The target was an MmcQ-like protein from Porphyromonas, and the sequence shown may be one domain of it.

Target sequence: MTDIIQVREFCLSLPEATESFPFDDQTLVFKVMGKIFAIIPLDEEKESVALKSTEEVARKIRERYDSNVIPAPHLNKKYWSRIRLQREIPSALVEQLIKHSYCCVVKKLPKYLIKEYPQLLSVDDEAFDF

The site combined a strand bearing Lys31, Lys35 and Ile36, a loop with Pro22, Phe23 and Asp24, and another loop running from Pro73 to Lys77, with Trp80 and Arg82 close by. It therefore offered several positive charges, a few greasy or aromatic patches, and exposed backbone. The binder was an antibody Fv, a heavy and a light variable domain, with residues numbered sequentially along each chain.

Starting binder, heavy chain then light chain: VH: EVQLVQSGAEVKKPGASVKVSCKASGYTFTDYFQYWVRQAPGQGLEWIGEINEGLDEINFNEKFKSRATLTVDTSTSTAYLELSSLRSEDTAVYYCARLPSDTYWGQGTLVTVSS VL: DIQMTQSPSSLSASVGDRVTITCKASQNVDKYLAWFQQKPGKAPKGLIRSAKTLESGVPSRFSGSGSGTDFTLTISSLQPEDFATYYCQQLYDSELTFGQGTKVEIK

Predicted complex (target, then binder):
Amino acid sequence: MTDIIQVREFCLSLPEATESFPFDDQTLVFKVMGKIFAIIPLDEEKESVALKSTEEVARKIRERYDSNVIPAPHLNKKYWSRIRLQREIPSALVEQLIKHSYCCVVKKLPKYLIKEYPQLLSVDDEAFDF
Amino acid sequence: EVQLVQSGAEVKKPGASVKVSCKASGYTFTDYFQYWVRQAPGQGLEWIGEINEGLDEINFNEKFKSRATLTVDTSTSTAYLELSSLRSEDTAVYYCARLPSDTYWGQGTLVTVSS
Amino acid sequence: DIQMTQSPSSLSASVGDRVTITCKASQNVDKYLAWFQQKPGKAPKGLIRSAKTLESGVPSRFSGSGSGTDFTLTISSLQPEDFATYYCQQLYDSELTFGQGTKVEIK
Repeated sequence: MTDIIQVREFCLSLPEATESFPFDDQTLVFKVMGKIFAIIPLDEEKESVALKSTEEVARKIRERYDSNVIPAPHLNKKYWSRIRLQREIPSALVEQLIKHSYCCVVKKLPKYLIKEYPQLLSVDDEAFDF
Repeated sequence: EVQLVQSGAEVKKPGASVKVSCKASGYTFTDYFQYWVRQAPGQGLEWIGEINEGLDEINFNEKFKSRATLTVDTSTSTAYLELSSLRSEDTAVYYCARLPSDTYWGQGTLVTVSS
Repeated sequence: DIQMTQSPSSLSASVGDRVTITCKASQNVDKYLAWFQQKPGKAPKGLIRSAKTLESGVPSRFSGSGSGTDFTLTISSLQPEDFATYYCQQLYDSELTFGQGTKVEIK
């Protein structure tokens, strides 16, 4: 994934994913069951996506991709990173990070939603190769 | 129309707790940070913390983290600030607000802590 | 935490004056700075977000500039309703912090 159009399309391909502009017309947000798993700021010169992860994954990707992965502004910097969509970031890694963010959010959903929408568990949270 | 309506003034003794409510309307409650600020008499603004249900985020001013609890009731679109172990220096007007984008503020809740 | 320092602490000005208030951050806060206005006995009012974007309904005589650590709020031609206390706040960190305030008084 090398641009925000591809990121958007992939986010929307995930089970029960929706998009909206809840804050303003320049912030594209992706949710699953009312919980945010990805944010695309449209008013930035450089294309990026903010994604949630475990603390360990966040630490490792920021260390590995120092110039292109930073703590997300305003958000809890332990778990939210802003990923700049550049050639140095492998497209497969961006896709894996989106799936990881989605899974992090789904794990915290109430059990009755998982029972009603079992497809939420169909997304694989594969181990990262650092 | 965006509105934030806060609970009424409170008088508390030192060591007690207070819970201030902030009922929101006119926007999608779970999409925004519900943000709490206080202002002691004659003093500046002091940020207490914030909560965003859609992000599963709660952030605090470290000064208040051990005594403050932020909660929401999404069924009533109401945010709550609870502050425990009150001291006289906690006497202030407590404000709720909505972030990000354009900001909207509640009318304020005076909390007076006196013996 | 990131400390925000405003200058001056207070100033006196006349209607029609150009007023400049500065805000300095102890660390880089990029564009994530807001300005607020507060009149006595009233809730604060948002003026500027993201360093220079005016909030809806804010008069164009208000402008914000700067990025990183040094920020400025400018009132191009002070009006009677602009006598108030002004605060900056950084929103870059998860622990948000206000400046100490700048009181703008009538001369």

Every structure and every outcome below was computed, a prediction resting on a modelled interface and not a laboratory measurement.

In the starting model, heavy Asp31 and heavy Glu53 formed salt bridges with target Lys31 and Lys35, respectively. Heavy Asp56 also paired with Lys35, while heavy Glu57 hydrogen-bonded to Trp80 and to the backbone of Asn76. On the light side, Tyr92 lay against Pro73 and Lys77, and Arg49 paired with Asp24. This design was the first template.

Round 1 put aspartate in place of heavy Glu53, in the second heavy loop, and methionine in place of light Leu91, in the third light loop. The pair was predicted to be harmless, ranking about level with the template, which was kept. Heavy Asp53 preserved both the salt bridge and the backbone hydrogen bond to target Lys35. Light residue 91 only grazed His74 before and after. Keeping the negative charge opposite a lysine probably explains why so little changed.

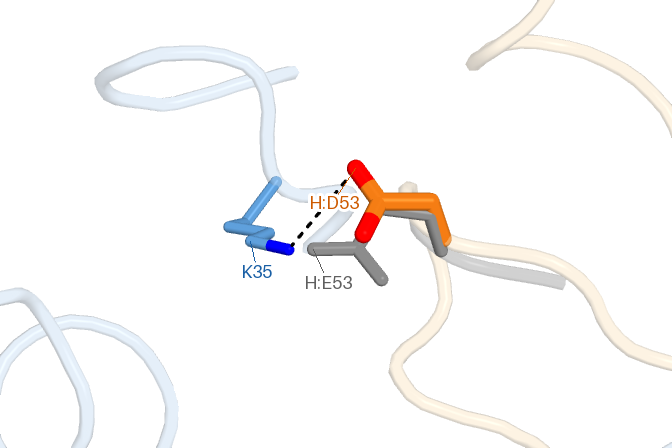
Close-up of aspartate in place of heavy Glu53, with the old side chain gray, the new one orange and target Lys35 blue. Here and below, any dashes link polar atoms that lie close in one sampled model; the discussion ignores those that don't recur across predictions.

Round 2 tested valine in place of heavy Glu53 and proline in place of its neighbour, heavy Gly54. Predicted affinity was far lower, and the template stayed. Val53 kept the backbone hydrogen bond to Lys35 but not the salt bridge, as an uncharged side chain cannot pair with lysine. Pro54 kept its backbone link to Ile36 and gained side-chain contact there. Elsewhere, heavy Glu50 lost its hydrogen bond to His74 and heavy Asp56 its salt bridge with Lys35. The lost charge pairing at Lys35 likely contributed, though the two substitutions were not separated.

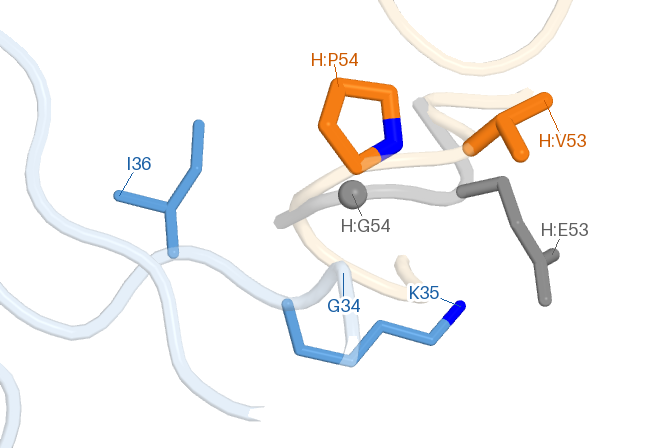
Close-up of valine in place of heavy Glu53 and proline in place of heavy Gly54, with target Gly34, Lys35 and Ile36.

Round 3 placed tyrosine at heavy Glu53 and asparagine at light Tyr92, in the third light loop. The combination ranked lower than the template, which was retained. Heavy Tyr53 lay against Lys35 and kept the backbone hydrogen bond, but the salt bridge was gone. Light Asn92 held only a backbone hydrogen bond to Lys77, having lost the tyrosine's contact with Pro73 and its backbone pairing with His74. Asparagine has no aromatic ring to cover a proline, which may be part of the cost.

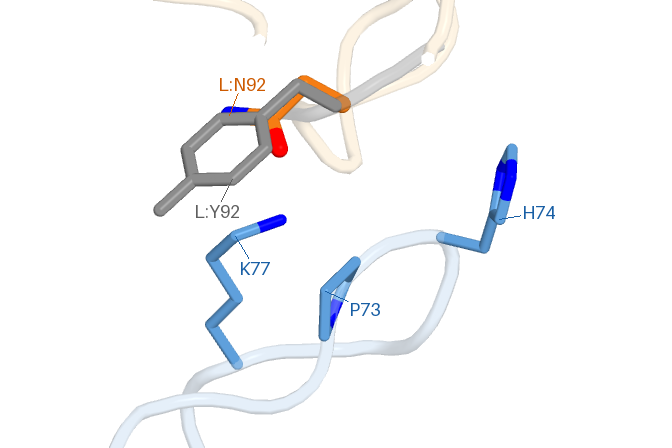
Close-up of asparagine in place of light Tyr92, with target Pro73, His74 and Lys77.

Round 4 made four heavy-chain substitutions: valine in place of Tyr32 and tyrosine in place of Phe33, both in the first loop, leucine in place of Glu57 in the second, and methionine in place of Pro100 in the third. Together they were predicted to destabilize the complex severely, so none was adopted. In the template, Tyr32 hydrogen-bonded to the backbone of Pro22 and touched Phe23, Phe33 covered His74 and Leu75, and Pro100 rested on Phe23. Glu57 had its hydrogen bonds to Trp80 and Asn76. The variant could not be placed reliably, so its new contacts are unknown. One plausible factor is that leucine's nonpolar side chain could not replace the glutamate's hydrogen bonds.

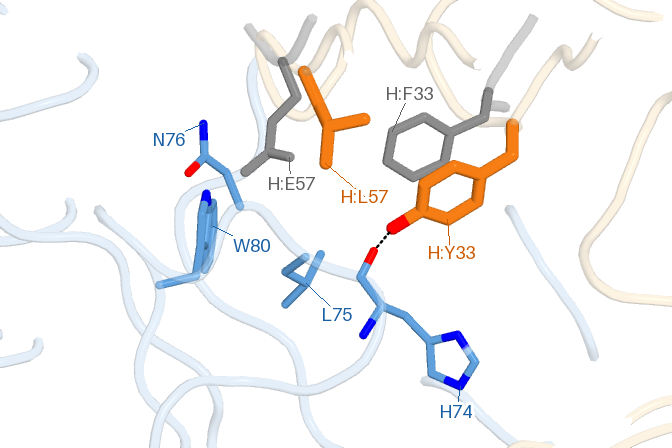
Close-up of leucine in place of heavy Glu57 and tyrosine in place of heavy Phe33, with target His74, Leu75, Asn76 and Trp80.

Round 5 introduced phenylalanine in place of heavy Gly54, alanine in place of heavy Glu57 and phenylalanine in place of light Leu96, in the third light loop. The set was inferior by a wide margin in the predicted ranking, and the template was unchanged. Gly54 had paired backbone to backbone with Ile36, Glu57 had reached Trp80 and Asn76, and light Leu96 had made only marginal contact with His74. No dependable arrangement emerged for the variant. Alanine is too small and nonpolar to restore the hydrogen bonds of Glu57, a possible part of the loss.

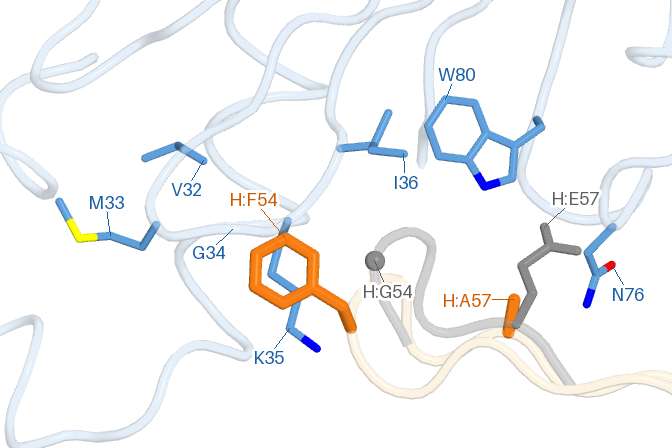
Close-up of alanine in place of heavy Glu57 and phenylalanine in place of heavy Gly54, laid onto the earlier design's pose, with target residues including Lys35, Ile36, Asn76 and Trp80.

Round 6 combined aspartate in place of heavy Gly54, alanine in place of heavy Leu55 and serine in place of light Leu91. It was predicted to be strongly harmful, and the template stood. Asp54 gained a salt bridge with Lys31 and kept the backbone pairing with Ile36. Ala55, much smaller than leucine, gave up most of the contact with Ile36, Leu75 and Trp80. Light Ser91 formed backbone hydrogen bonds with His74. Meanwhile, heavy Asp56 turned from Lys35 to Lys52 and Lys108. With charge contacts gained as well as lost, the contacts alone do not explain so large a drop.

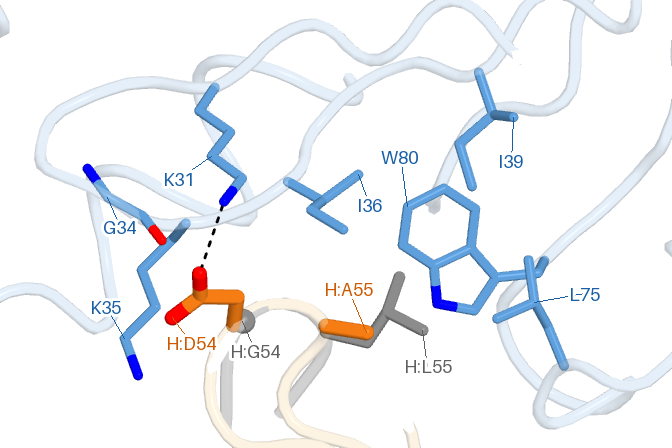
Close-up of aspartate in place of heavy Gly54 and alanine in place of heavy Leu55, with target residues including Lys31, Lys35, Ile36, Leu75 and Trp80.

Round 7 brought valine in place of heavy Phe33, valine in place of heavy Glu53, leucine in place of heavy Asp56 and leucine in place of light Tyr92. Predicted affinity fell far below that of the template, which was kept. Phe33 had covered His74 and Leu75, Glu53 and Asp56 had both paired with Lys35, and light Tyr92 had lain against Pro73 and Lys77. The variant's own placement was too uncertain to interpret. Replacing two acids beside a lysine with nonpolar residues would remove favourable charge pairing, a likely contributor among the four changes.

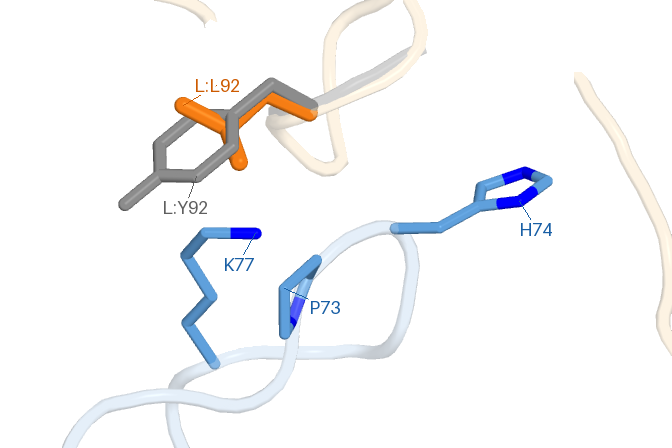
Close-up of leucine in place of light Tyr92, laid onto the earlier design's pose, with target Pro73, His74 and Lys77.

Round 8 used aspartate in place of heavy Glu53, glycine in place of heavy Ser101, in the third heavy loop, and glutamate in place of light Asp30, in the first light loop. The trio was predicted to be helpful and became the new template. Asp53 again kept both links to Lys35. Gly101 lost the serine's hydrogen bond to the backbone of Phe23 and nearly all contact there. Light Glu30, at a position with no steady contact before, formed a salt bridge with Arg82, while light Tyr32 lost its hydrogen bond to that arginine. The new pairing of opposite charges may have helped, but the round did not isolate it.

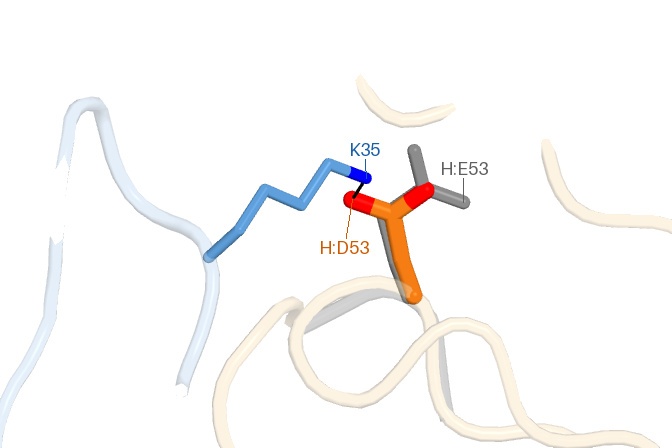
Close-up of aspartate in place of heavy Glu53, with target Lys35.

Round 9 tried glutamate in place of heavy Gly54 and isoleucine in place of heavy Glu57. It ranked far lower, leaving the template as it was. Glu54 touched Lys35 and Ile36 and hydrogen-bonded to the latter's backbone, yet heavy Asp53 lost both of its links to Lys35. Ile57 still touched Leu75 and Asn76, but without hydrogen bonds to Asn76 or Trp80. Heavy Asp56 picked up salt bridges with Lys52 and Lys108, evidently not enough to compensate. Isoleucine's inability to hydrogen-bond through its side chain is one likely reason.

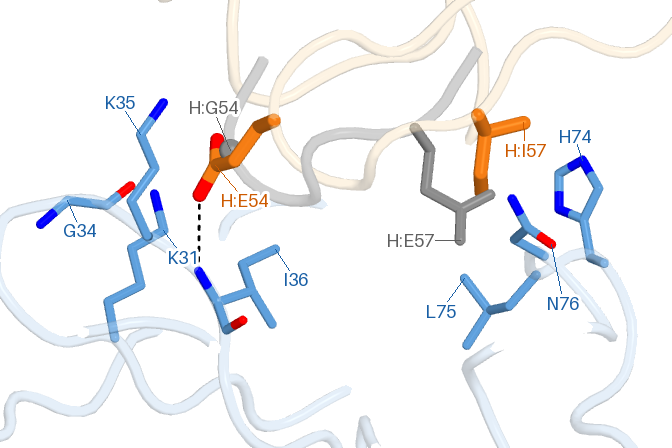
Close-up of isoleucine in place of heavy Glu57 and glutamate in place of heavy Gly54, with target residues including Lys35, Ile36, Leu75 and Asn76.

Round 10 set phenylalanine in place of heavy Asp31, serine in place of heavy Asp53 and tyrosine in place of light Leu96. The complex was predicted to be greatly destabilized, and the template did not change. Asp31 had touched Pro22 and paired with Lys31, Asp53 had paired with Lys35, and light Leu96 had barely met His74. The model offered no trustworthy pose for the variant. Two negative charges facing lysines were removed at once, which could account for some of the loss.

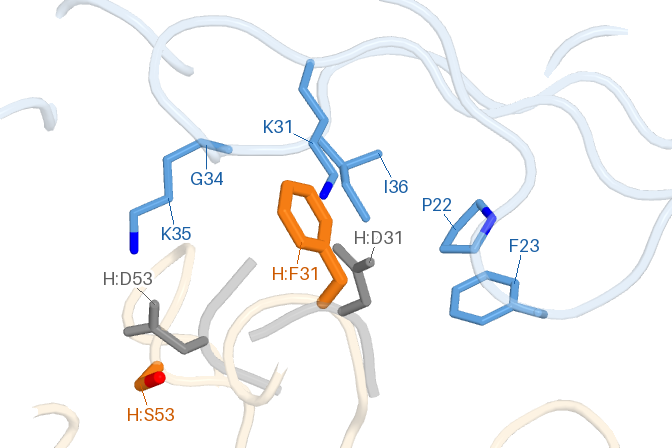
Close-up of phenylalanine in place of heavy Asp31 and serine in place of heavy Asp53, laid onto the earlier design's pose, with target residues including Pro22, Lys31, Lys35 and Ile36.

Round 11 had glycine in place of heavy Asp31, asparagine in place of heavy Gly54 and tryptophan in place of light Tyr32, in the first light loop. These were predicted to be harmful, and the template was retained. Gly31 lost the salt bridge with Lys31 and contact with Pro22. Asn54 kept the backbone pairing with Ile36 and added side-chain contact. Light Trp32 covered Pro73 and His74 but lost the tyrosine's hydrogen bond to Glu44. Salt bridges from light Arg49 to Asp24 and from light Asp93 to Lys77 also disappeared. Lost charge pairing seems the likeliest common thread.

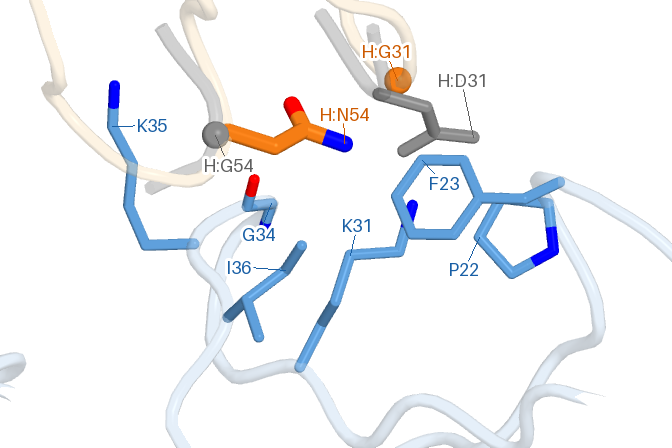
Close-up of asparagine in place of heavy Gly54 and glycine in place of heavy Asp31, with target residues including Pro22, Lys31, Lys35 and Ile36.

Round 12 placed histidine at heavy Tyr32 and isoleucine at heavy Asn52, in the first and second heavy loops. Predicted affinity was higher, and both substitutions entered the template. His32 kept the side-chain hydrogen bond to the backbone of Pro22 but gave up the tyrosine's contact with Phe23. Residue 52 had no steady target contact before or after, and heavy Leu55 lost its contact with Leu75. The listed contacts do not account for the gain.

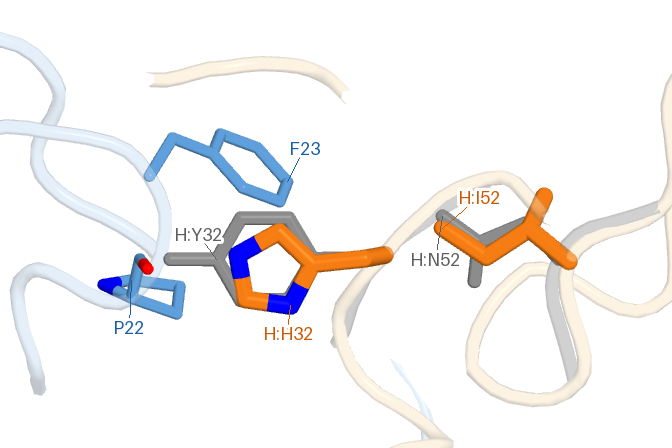
Close-up of histidine in place of heavy Tyr32 and isoleucine in place of heavy Asn52, with target Pro22 and Phe23.

Round 13 joined aspartate in place of heavy Gly54, alanine in place of heavy Leu55, serine in place of heavy Leu99, in the third heavy loop, and glutamine in place of light Glu55, in the second light loop. This version was superior by the computed ranking and became the template. Asp54 formed a salt bridge with Lys35, whereas in round 6 it had paired with Lys31. Ala55 lost contact with Ile36 and Trp80, but heavy Phe33 now reached Phe23 and Leu75, and heavy Ile52 also touched Leu75. Ser99 still only skimmed His74, and light Gln55 had no steady contact. Heavy Asp56 gave up its pairing with Lys35. An acid at 54 may have taken over that charge role, though the separate effects remain unknown.

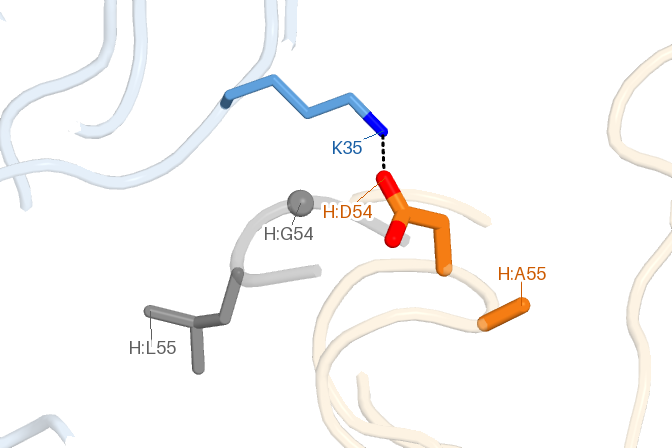
Close-up of aspartate in place of heavy Gly54 and alanine in place of heavy Leu55, with the old binder laid onto the new pose and target Lys35 drawn.

Round 14 substituted tyrosine for heavy Glu50, in the second loop, phenylalanine for heavy Asp102, in the third, tryptophan for light Tyr32 and arginine for light Tyr92. The group ranked far lower, and the template held. Glu50 had hydrogen-bonded to His74, and Asp102 had barely met Phe23. Light Tyr32 had bonded to Glu44 and rested on Pro73, which light Tyr92 also covered while pairing through its backbone with His74. No pose was reliable enough to show what replaced these contacts. Arginine lacks the aromatic ring that tyrosine set against Pro73, one possible factor among four.

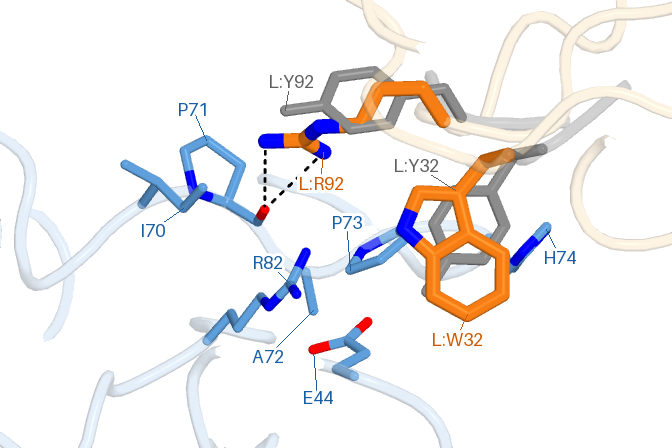
Close-up of arginine in place of light Tyr92 and tryptophan in place of light Tyr32, with target residues including Glu44, Pro73, His74 and Arg82.

Round 15 carried isoleucine in place of heavy Asp56, leucine in place of heavy Glu57, tyrosine in place of light Leu91 and tyrosine in place of light Asp93. It was predicted to be highly destabilizing, and nothing was carried forward. Asp56 had lain near Lys108, and Glu57 had formed a salt bridge with Lys52 and a hydrogen bond to Trp80. Light Leu91 had touched His74 and paired with its backbone, while light Asp93 had only grazed His74 and Lys77. The variant's contacts could not be resolved with confidence. Nonpolar residues at 56 and 57 could not supply the lost negative charge, a probable part of the problem.

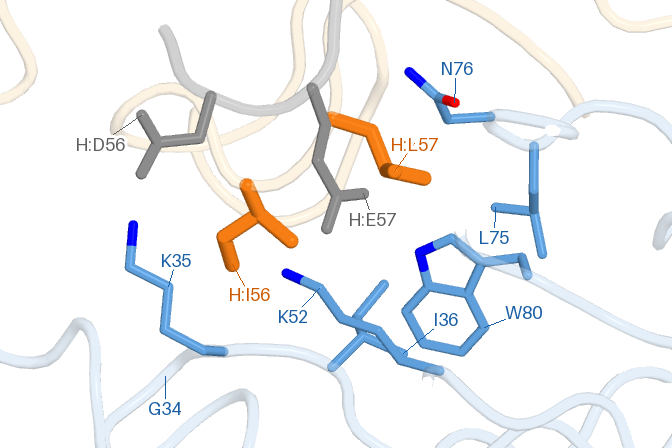
Close-up of leucine in place of heavy Glu57 and isoleucine in place of heavy Asp56, laid onto the earlier design's pose, with target residues including Lys35, Lys52, Asn76 and Trp80.

The best design overall was the template set in round 13, predicted to bind far better than the starting binder.

Final binder, heavy chain then light chain: VH: EVQLVQSGAEVKKPGASVKVSCKASGYTFTDHFQYWVRQAPGQGLEWIGEIIDDADEINFNEKFKSRATLTVDTSTSTAYLELSSLRSEDTAVYYCARSPGDTYWGQGTLVTVSS VL: DIQMTQSPSSLSASVGDRVTITCKASQNVEKYLAWFQQKPGKAPKGLIRSAKTLQSGVPSRFSGSGSGTDFTLTISSLQPEDFATYYCQQLYDSELTFGQGTKVEIK

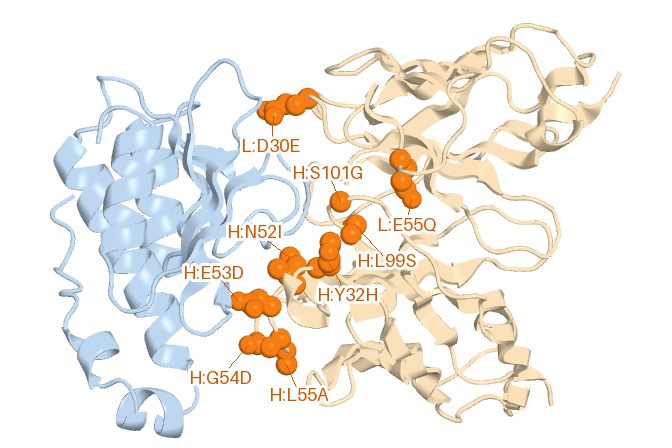
The whole final complex, with the target pale blue, the binder pale orange and the side chains that differ from the start shown as orange spheres.

The predictions favor a binder that meets this target's lysines with acids. Heavy Asp31 served Lys31, and nonpolar replacements there appeared only in losing rounds. Heavy 53 did well with aspartate or glutamate near Lys35, while valine, tyrosine and serine all lost in company. Heavy Glu57 looked valuable for Trp80 and Lys52: alanine, leucine and isoleucine never succeeded there. Heavy 54 depended on context, since aspartate lost in one combination and won in another, so an acid there is worth testing but not assuming.

Around Pro73 and His74, the predictions favor keeping tyrosine at light 92 and light 32. Asparagine, leucine and arginine at the first, and tryptophan at the second, came only with losses. Heavy Phe33 suited the patch formed by Phe23, His74 and Leu75, and heavy His32 kept a useful hydrogen bond to Pro22. Light Glu30 added a salt bridge with Arg82, though it also sat near the like charge of Glu44. The main things to avoid are nonpolar replacements for the acids facing lysines and the loss of the light-chain tyrosines. Most substitutions were tested in groups, so these remain leanings rather than isolated effects.